# A nanobody against a DUF2237 domain-containing protein

A methionine near the C-terminus of the target, a DUF2237 domain-containing protein, sat in the middle of this site. It shared a helix with two acidic residues, and a glutamine, an arginine and a loop carrying leucine and glutamate lay nearby.

Target sequence: MPFHPDPKINGLNVLGEPLASCCFSPITGYFRNGFCHTATTDLGQHTVCAEMTSEFLNFSQKVGNDLITPLPEHGFPGLQPGDFWCLCVTRWVEAYQNDMAPRVKLQACHQAVLAYVPLDLLMEYAV

Starting nanobody (VHH): DVQLQASGGGSVQAGGSLRLSCVASQNISDFNTLGWYRQVPGSQRERVALIYEERTAYAGSVEGRFTISRDNAKNSIYLQMNNLKPEDSAVYYCRARGDRAYWGQGTQVTVSS

Folding the sequences together gives this model.
Amino acid sequence: MPFHPDPKINGLNVLGEPLASCCFSPITGYFRNGFCHTATTDLGQHTVCAEMTSEFLNFSQKVGNDLITPLPEHGFPGLQPGDFWCLCVTRWVEAYQNDMAPRVKLQACHQAVLAYVPLDLLMEYAV
Amino acid sequence: DVQLQASGGGSVQAGGSLRLSCVASQNISDFNTLGWYRQVPGSQRERVALIYEERTAYAGSVEGRFTISRDNAKNSIYLQMNNLKPEDSAVYYCRARGDRAYWGQGTQVTVSS
Repeated sequence: MPFHPDPKINGLNVLGEPLASCCFSPITGYFRNGFCHTATTDLGQHTVCAEMTSEFLNFSQKVGNDLITPLPEHGFPGLQPGDFWCLCVTRWVEAYQNDMAPRVKLQACHQAVLAYVPLDLLMEYAV
Repeated sequence: DVQLQASGGGSVQAGGSLRLSCVASQNISDFNTLGWYRQVPGSQRERVALIYEERTAYAGSVEGRFTISRDNAKNSIYLQMNNLKPEDSAVYYCRARGDRAYWGQGTQVTVSS
């Protein structure tokens, strides 16, 4: 059954605790509320709160997920090294498979990530 | 500048137990993730057991048999290995990760059938 929860209330992180904020500057999240909340409408599952690096940003651009170029009409500011951002889980997995995975803020990663990435692997990348 | 000294390896019969120790030269509470990894020659180093804050996670092949623990007062990380099997034979490395990762020199575990 489709589930459309209030993003601020219904999230646990990968540690089984209340989901913490990812980042407000830049403001991130599928709902642009600073949290890696998700819902059935979030087909990309923007659930991984990751710290941007130059290496990852360049890799992501090369493989077709340009996070550098601002898109003002869509409220996307372009990201820089040091920014935190709610990444699509499959994009984080792609980066991992290419030795380019950025570190993650576990407290801000939605529990849905665990369907794709086991906790011990995520813990290896914890900030 | 951070030193990790692993010890406690040795030879043991299958079904036996060993306890590995890793002593750090500074407070282990300063690190995000502490862990044990192992490597067989010619293979990639694999995760065995990790601690992040109060949480532990284990590789499936060792779950229920191995226990990772820490003693912050002694700056030490431990791996209790029970019901050892020949496939557990490897060099075991401790690791402490904050902004960067530090590795111990390794300690050999050999399990004979």

Numbering runs sequentially along each chain rather than by an antibody scheme. Binding was never measured, and every structure and outcome here was computed. Each variant was made from, and compared with, the best design at that point, called the parent.

In the starting model, the nanobody's CDR2 covered target M123, its framework residues Y37 and R47 met target E124, and its CDR3 reached target R103.

## CDR2 and the C-terminal helix

L50Y was predicted to bind far worse. In CDR2, L50 had rested against target D120, M123 and E124, whereas the tyrosine variant could not be placed reliably. The ring may have been too large for this spot against the helix.

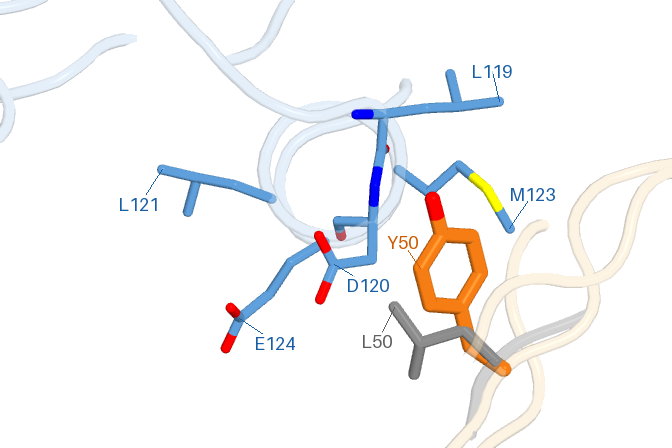
L50Y overlaid on the parent's pose near target D120, M123 and E124, with the old side chain gray, the new one orange and target residues blue. Here and below, any dashes link polar atoms that lie close in one sampled model; the text goes by what most predictions agree on, which may be fewer bonds.

With E53L and E54K together, predicted affinity rose. Binder E53 had hydrogen-bonded to target Q107, which leucine only grazed, while position 54 made no consistent contact before or after. Binder A57 gained packing against target L119. Removing negative charge near an acidic surface may have helped, though neither substitution was tested alone. Both were carried forward.

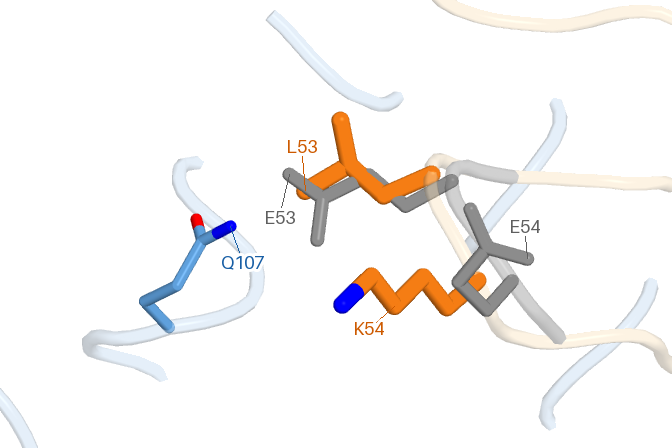
E53L and E54K beside target Q107.

R55M lowered predicted affinity sharply. The CDR2 arginine had lain against target L15 and hydrogen-bonded to its backbone, and no dependable pose emerged without it. Methionine keeps a long, flexible chain but cannot donate that bond, which suggested that a polar tip mattered.

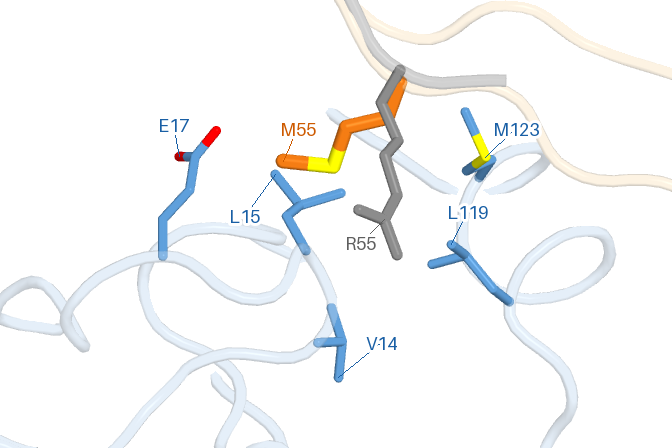
R55M superimposed on the parent's pose, with target V14, L15, E17, L119 and M123.

The pair L50N and I51Y was predicted to bind much worse, and its position on the target was uncertain. Asparagine replaced the leucine covering target D120, M123 and E124, while tyrosine replaced a CDR2 isoleucine that only brushed M123. Lost hydrophobic contact or a disturbed loop could have been responsible.

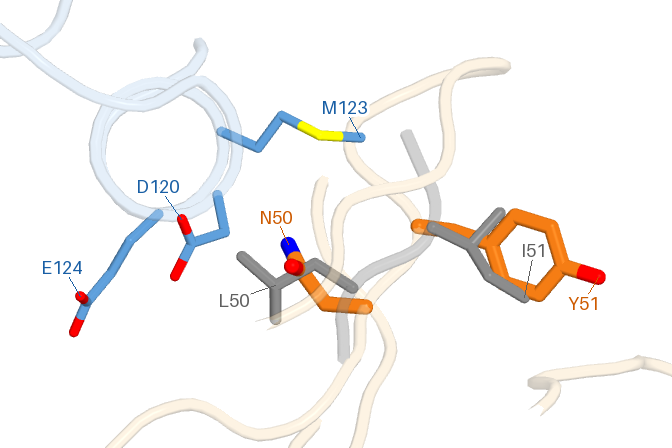
L50N and I51Y laid onto the parent's pose near target D120, M123 and E124.

Predicted affinity fell steeply with Y52L. This CDR2 tyrosine had packed against target L15, L106, Q107, M123 and A126 and hydrogen-bonded to Q107. The leucine variant had no well-defined pose, plausibly because it lacked both the broad ring and the hydroxyl.

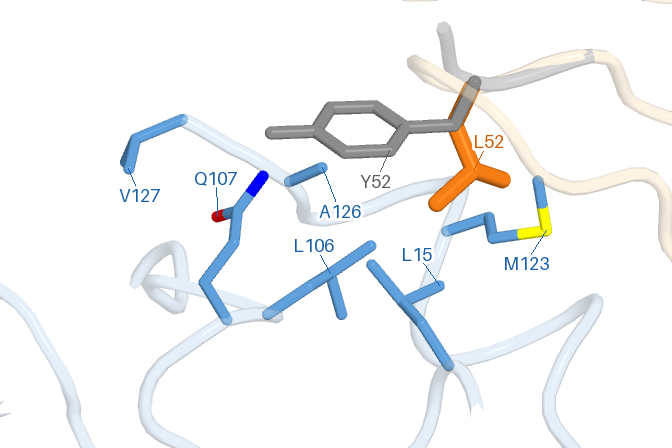
Y52L overlaid on the parent's pose among target L15, L106, Q107, M123 and A126.

## The loops along Q107, E124 and R103

Combining L53N with R97Y gave a large drop in predicted affinity and no trustworthy pose. Binder L53 had only skimmed target Q107, and R97 in CDR3 had sat close to the like-charged target R103. Any relief of that repulsion was evidently not enough, although the loss could not be assigned to either substitution.

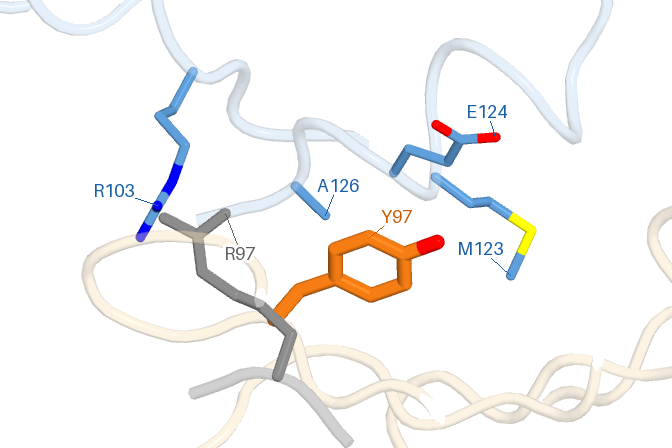
R97Y with target R103, M123, E124 and A126.

L50P with R55I was also predicted to bind far worse, leaving the complex poorly defined. Proline replaced the leucine on the target helix and may have distorted the binder's strand. Isoleucine, like methionine earlier, could not supply the hydrogen bond from position 55 to the backbone of target L15.

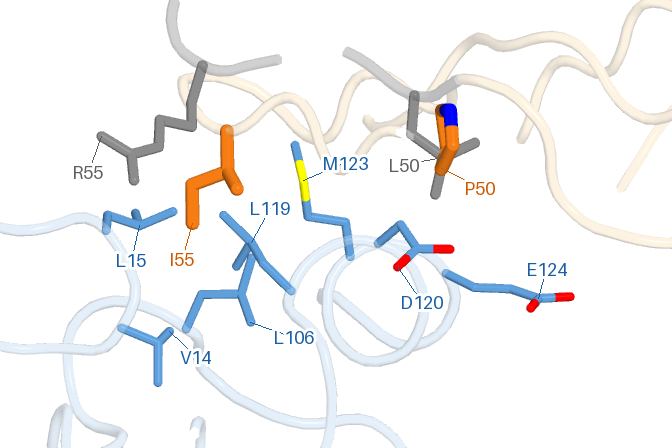
R55I and L50P set onto the parent's pose near target L15, D120, M123 and E124.

Y52H brought a steep fall in predicted affinity. Histidine still touched target A126, but lost the tyrosine's packing on L15, L106, Q107 and M123 and its hydrogen bond to Q107. Contacts shifted elsewhere too: binder R95 gained a salt bridge to target E124, while binder R55 lost its bond to the L15 backbone. A smaller, more polar ring apparently could not span this patch.

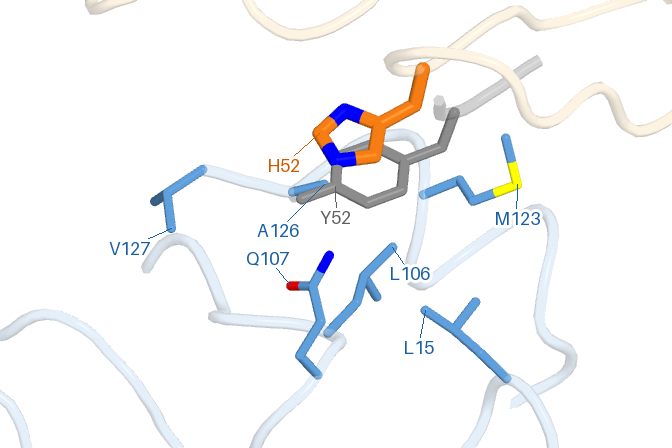
Y52H among target L15, L106, Q107, M123 and A126.

T33V was predicted to bind better. The CDR1 threonine had hydrogen-bonded to the backbone of target M123, whereas valine, similar in shape but nonpolar, lightly touched M123 and A126. Binder R97 now packed against target R103 and hydrogen-bonded to the backbone of E124 and A126. That rearrangement may have outweighed the lost bond and the packing lost between binder L50 and target D120, and binder Y52 and target L15. This variant became the parent.

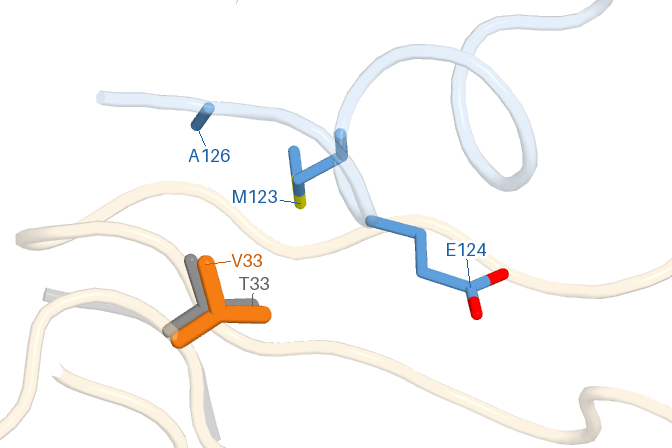
T33V next to target M123, E124 and A126.

With R95N, predicted affinity dropped heavily and the binder found no reliable placement. R95, in CDR3, had made only marginal contact with target E124, so direct contacts did not explain the result. Its charge or its support of the loop may have mattered.

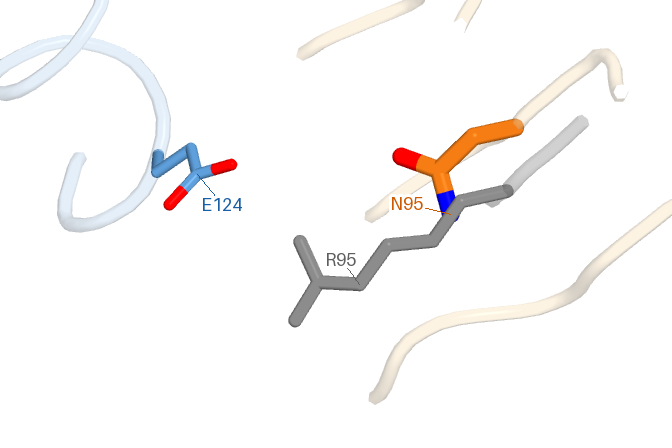
R95N near target E124.

D99G left predicted affinity essentially unchanged, and the parent was kept. In the parent, this CDR3 position hydrogen-bonded to target R103 through its backbone, and glycine did the same, so the acidic side chain appeared dispensable.

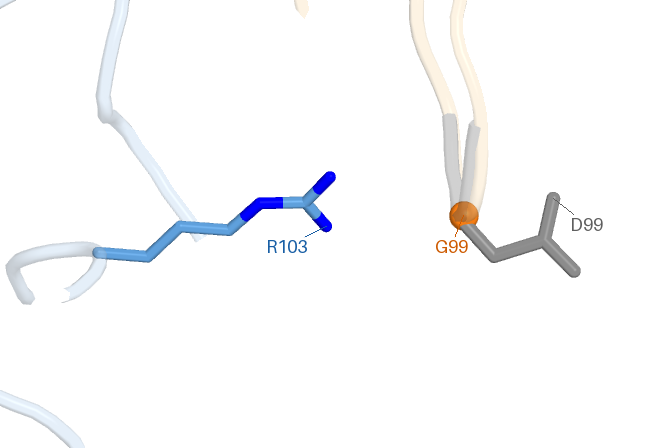
D99G beside target R103.

## CDR2 between L119 and the L15 loop

T56G together with A57I was predicted to bind much worse. In CDR2, position 56 lost its faint contact with target M123. A57 had fitted against target L119, D120 and M123, but isoleucine kept only M123. Despite new contacts by binder N32 and Y52, framework Y37 lost its packing on target E124, as did R47 on L121 and E124. The larger side chain may have levered the binder off the helix, though a more flexible glycine could have contributed.

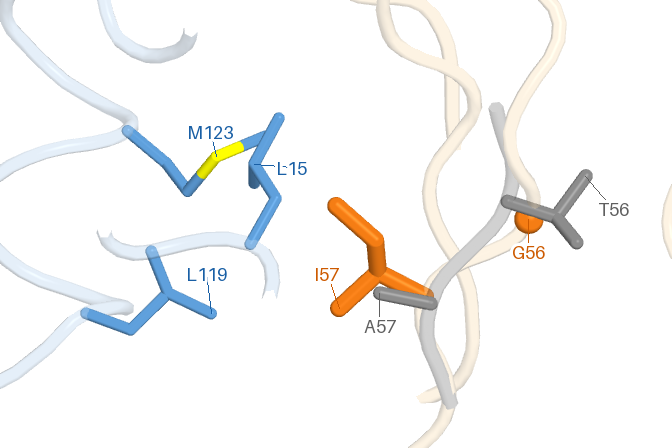
A57I and T56G near target L15, L119 and M123, with the parent laid onto the new pose.

I51V with R100S made little difference to predicted affinity and was not retained. Valine brushed target M123 as isoleucine had, and CDR3 position 100 had no stable contact with either side chain. A salt bridge appeared between binder R95 and target E124 without a net benefit.

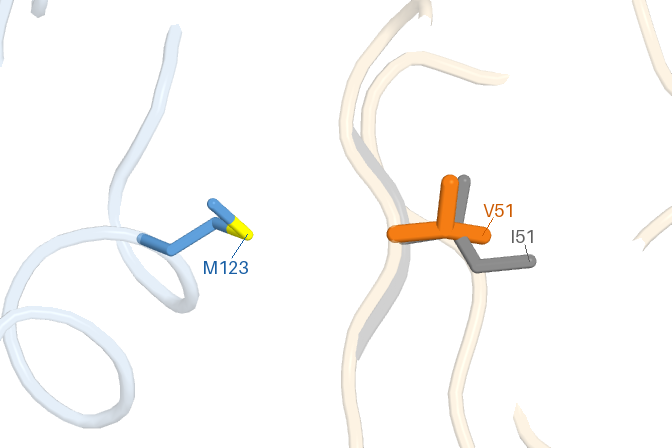
I51V beside target M123.

Predicted affinity fell a long way with K54T and A57L. Neither residue at position 54 made a lasting contact, and leucine at 57 kept target M123 but lost L119 and D120. Binder Y37 and R47 gave up the same packing as in the isoleucine variant. The repeated pattern pointed to crowding at 57, although neither enlargement was tested alone.

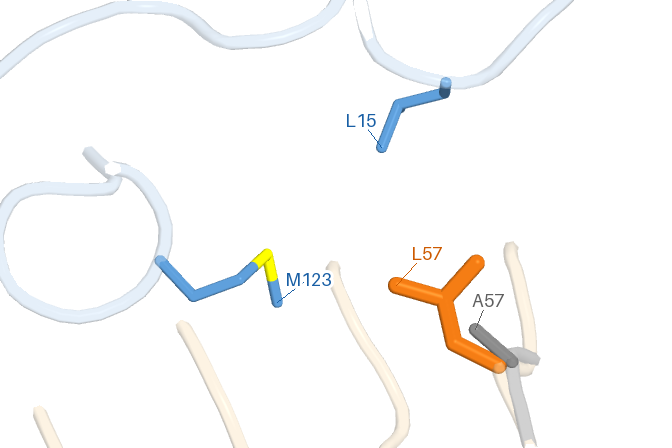
A57L near target L15 and M123, with the parent superimposed on the new pose.

R55Y raised predicted affinity. In this parent, the arginine packed against target L15 and E17 and formed a salt bridge with E17. Tyrosine kept the packing and hydrogen-bonded to E17 instead. A rigid ring with a hydroxyl seemed to suit both the leucine and the carboxylate, offering the polar tip that methionine and isoleucine lacked. The substitution was carried forward.

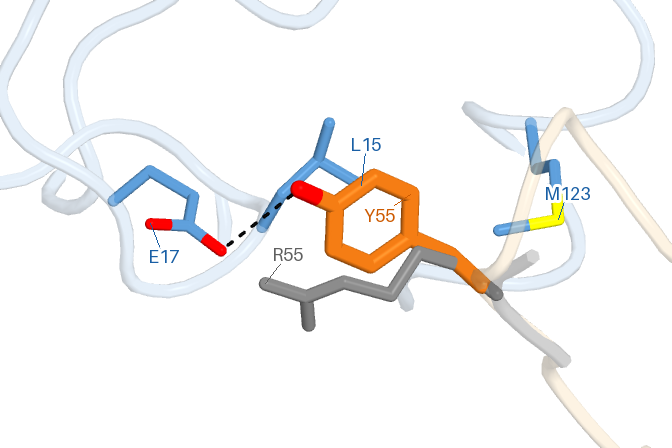
R55Y with target L15, E17 and M123.

## Around Q107 and the C-terminus

Y52L, now on the updated parent, was again predicted to bind far worse. Tyrosine had covered target L106, Q107, M123 and A126 and hydrogen-bonded to Q107, and with leucine the pose was unresolved. The intervening substitutions had apparently not reduced the need for it.

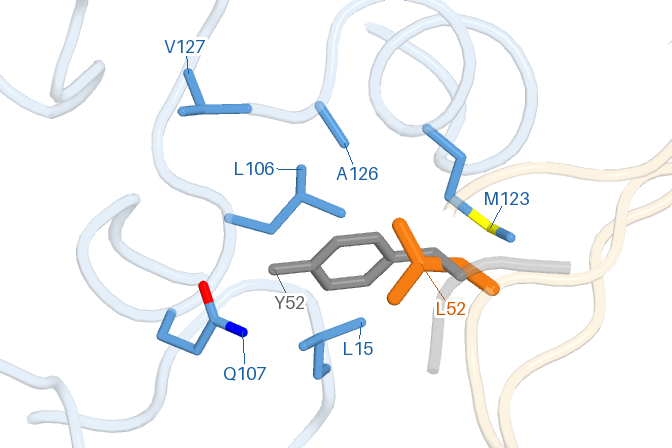
Y52L among target L106, Q107, M123 and A126.

For N32Y with L53I, predicted affinity stayed about level, so the parent stood. In CDR1, tyrosine kept the asparagine's packing on target V127 but lost its hydrogen bond to that residue's backbone. Binder Y52 gained both kinds of contact with V127, perhaps compensating. Isoleucine at 53 grazed target Q107 as leucine had.

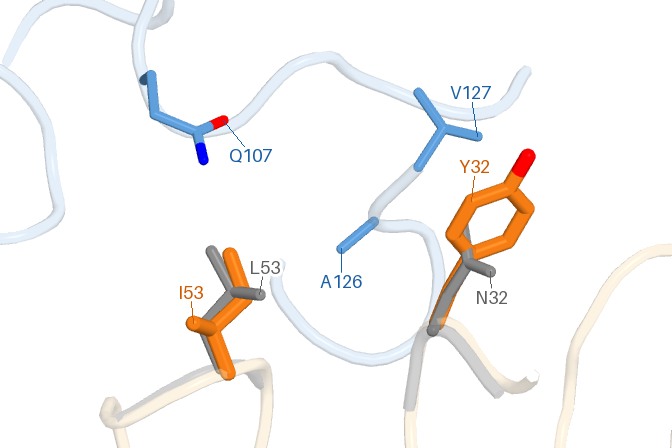
N32Y and L53I near target Q107, A126 and V127.

Y52L combined with T56I was predicted to bind much worse, with no credible pose. Binder T56 had only skirted target L119 and M123. Losing the tyrosine's packing and its bond to target Q107 could account for the result, since Y52L alone had done the same.

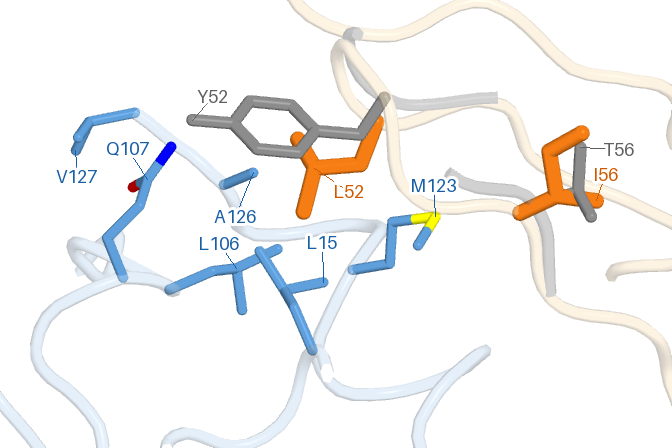
Y52L and T56I overlaid on the parent's pose near target L106, Q107, M123 and A126.

## The interface as a whole

The best design carried T33V, E53L, E54K and R55Y. It was predicted to bind far better than the starting nanobody, with a confidently modelled interface in which binder K54 also formed a salt bridge to target E17.

Best design: DVQLQASGGGSVQAGGSLRLSCVASQNISDFNVLGWYRQVPGSQRERVALIYLKYTAYAGSVEGRFTISRDNAKNSIYLQMNNLKPEDSAVYYCRARGDRAYWGQGTQVTVSS

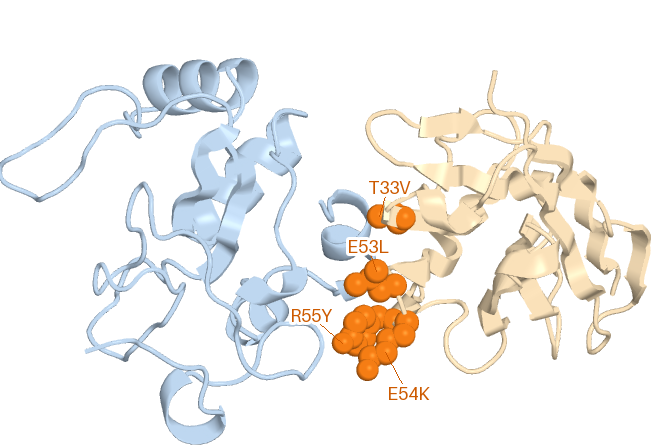
The whole final complex, with the target pale blue, the binder pale orange and side chains that differ from the start as orange spheres.

The predictions favored a close fit of CDR2 around target M123: leucine at binder position 50, a small alanine at 57, and tyrosine at 52 to span L106, M123 and A126 while bonding to Q107. At 55 they favored a side chain that could both pack and hydrogen-bond at the target's L15 and E17 loop, with tyrosine ahead of arginine. Valine was preferred to threonine at 33, and the leucine and lysine pair to glutamates at 53 and 54.

Framework Y37 and R47 held the acidic face of the target helix in the model, though neither was varied. Binder R95 appeared worth keeping, as did R97 with its bonds to the target backbone, on weaker evidence. Positions 32, 99 and 100 tolerated the changes tried. The predictions argued against shrinking Y52, replacing L50 with tyrosine, putting a nonpolar side chain at 55 and, probably, adding bulk at 57.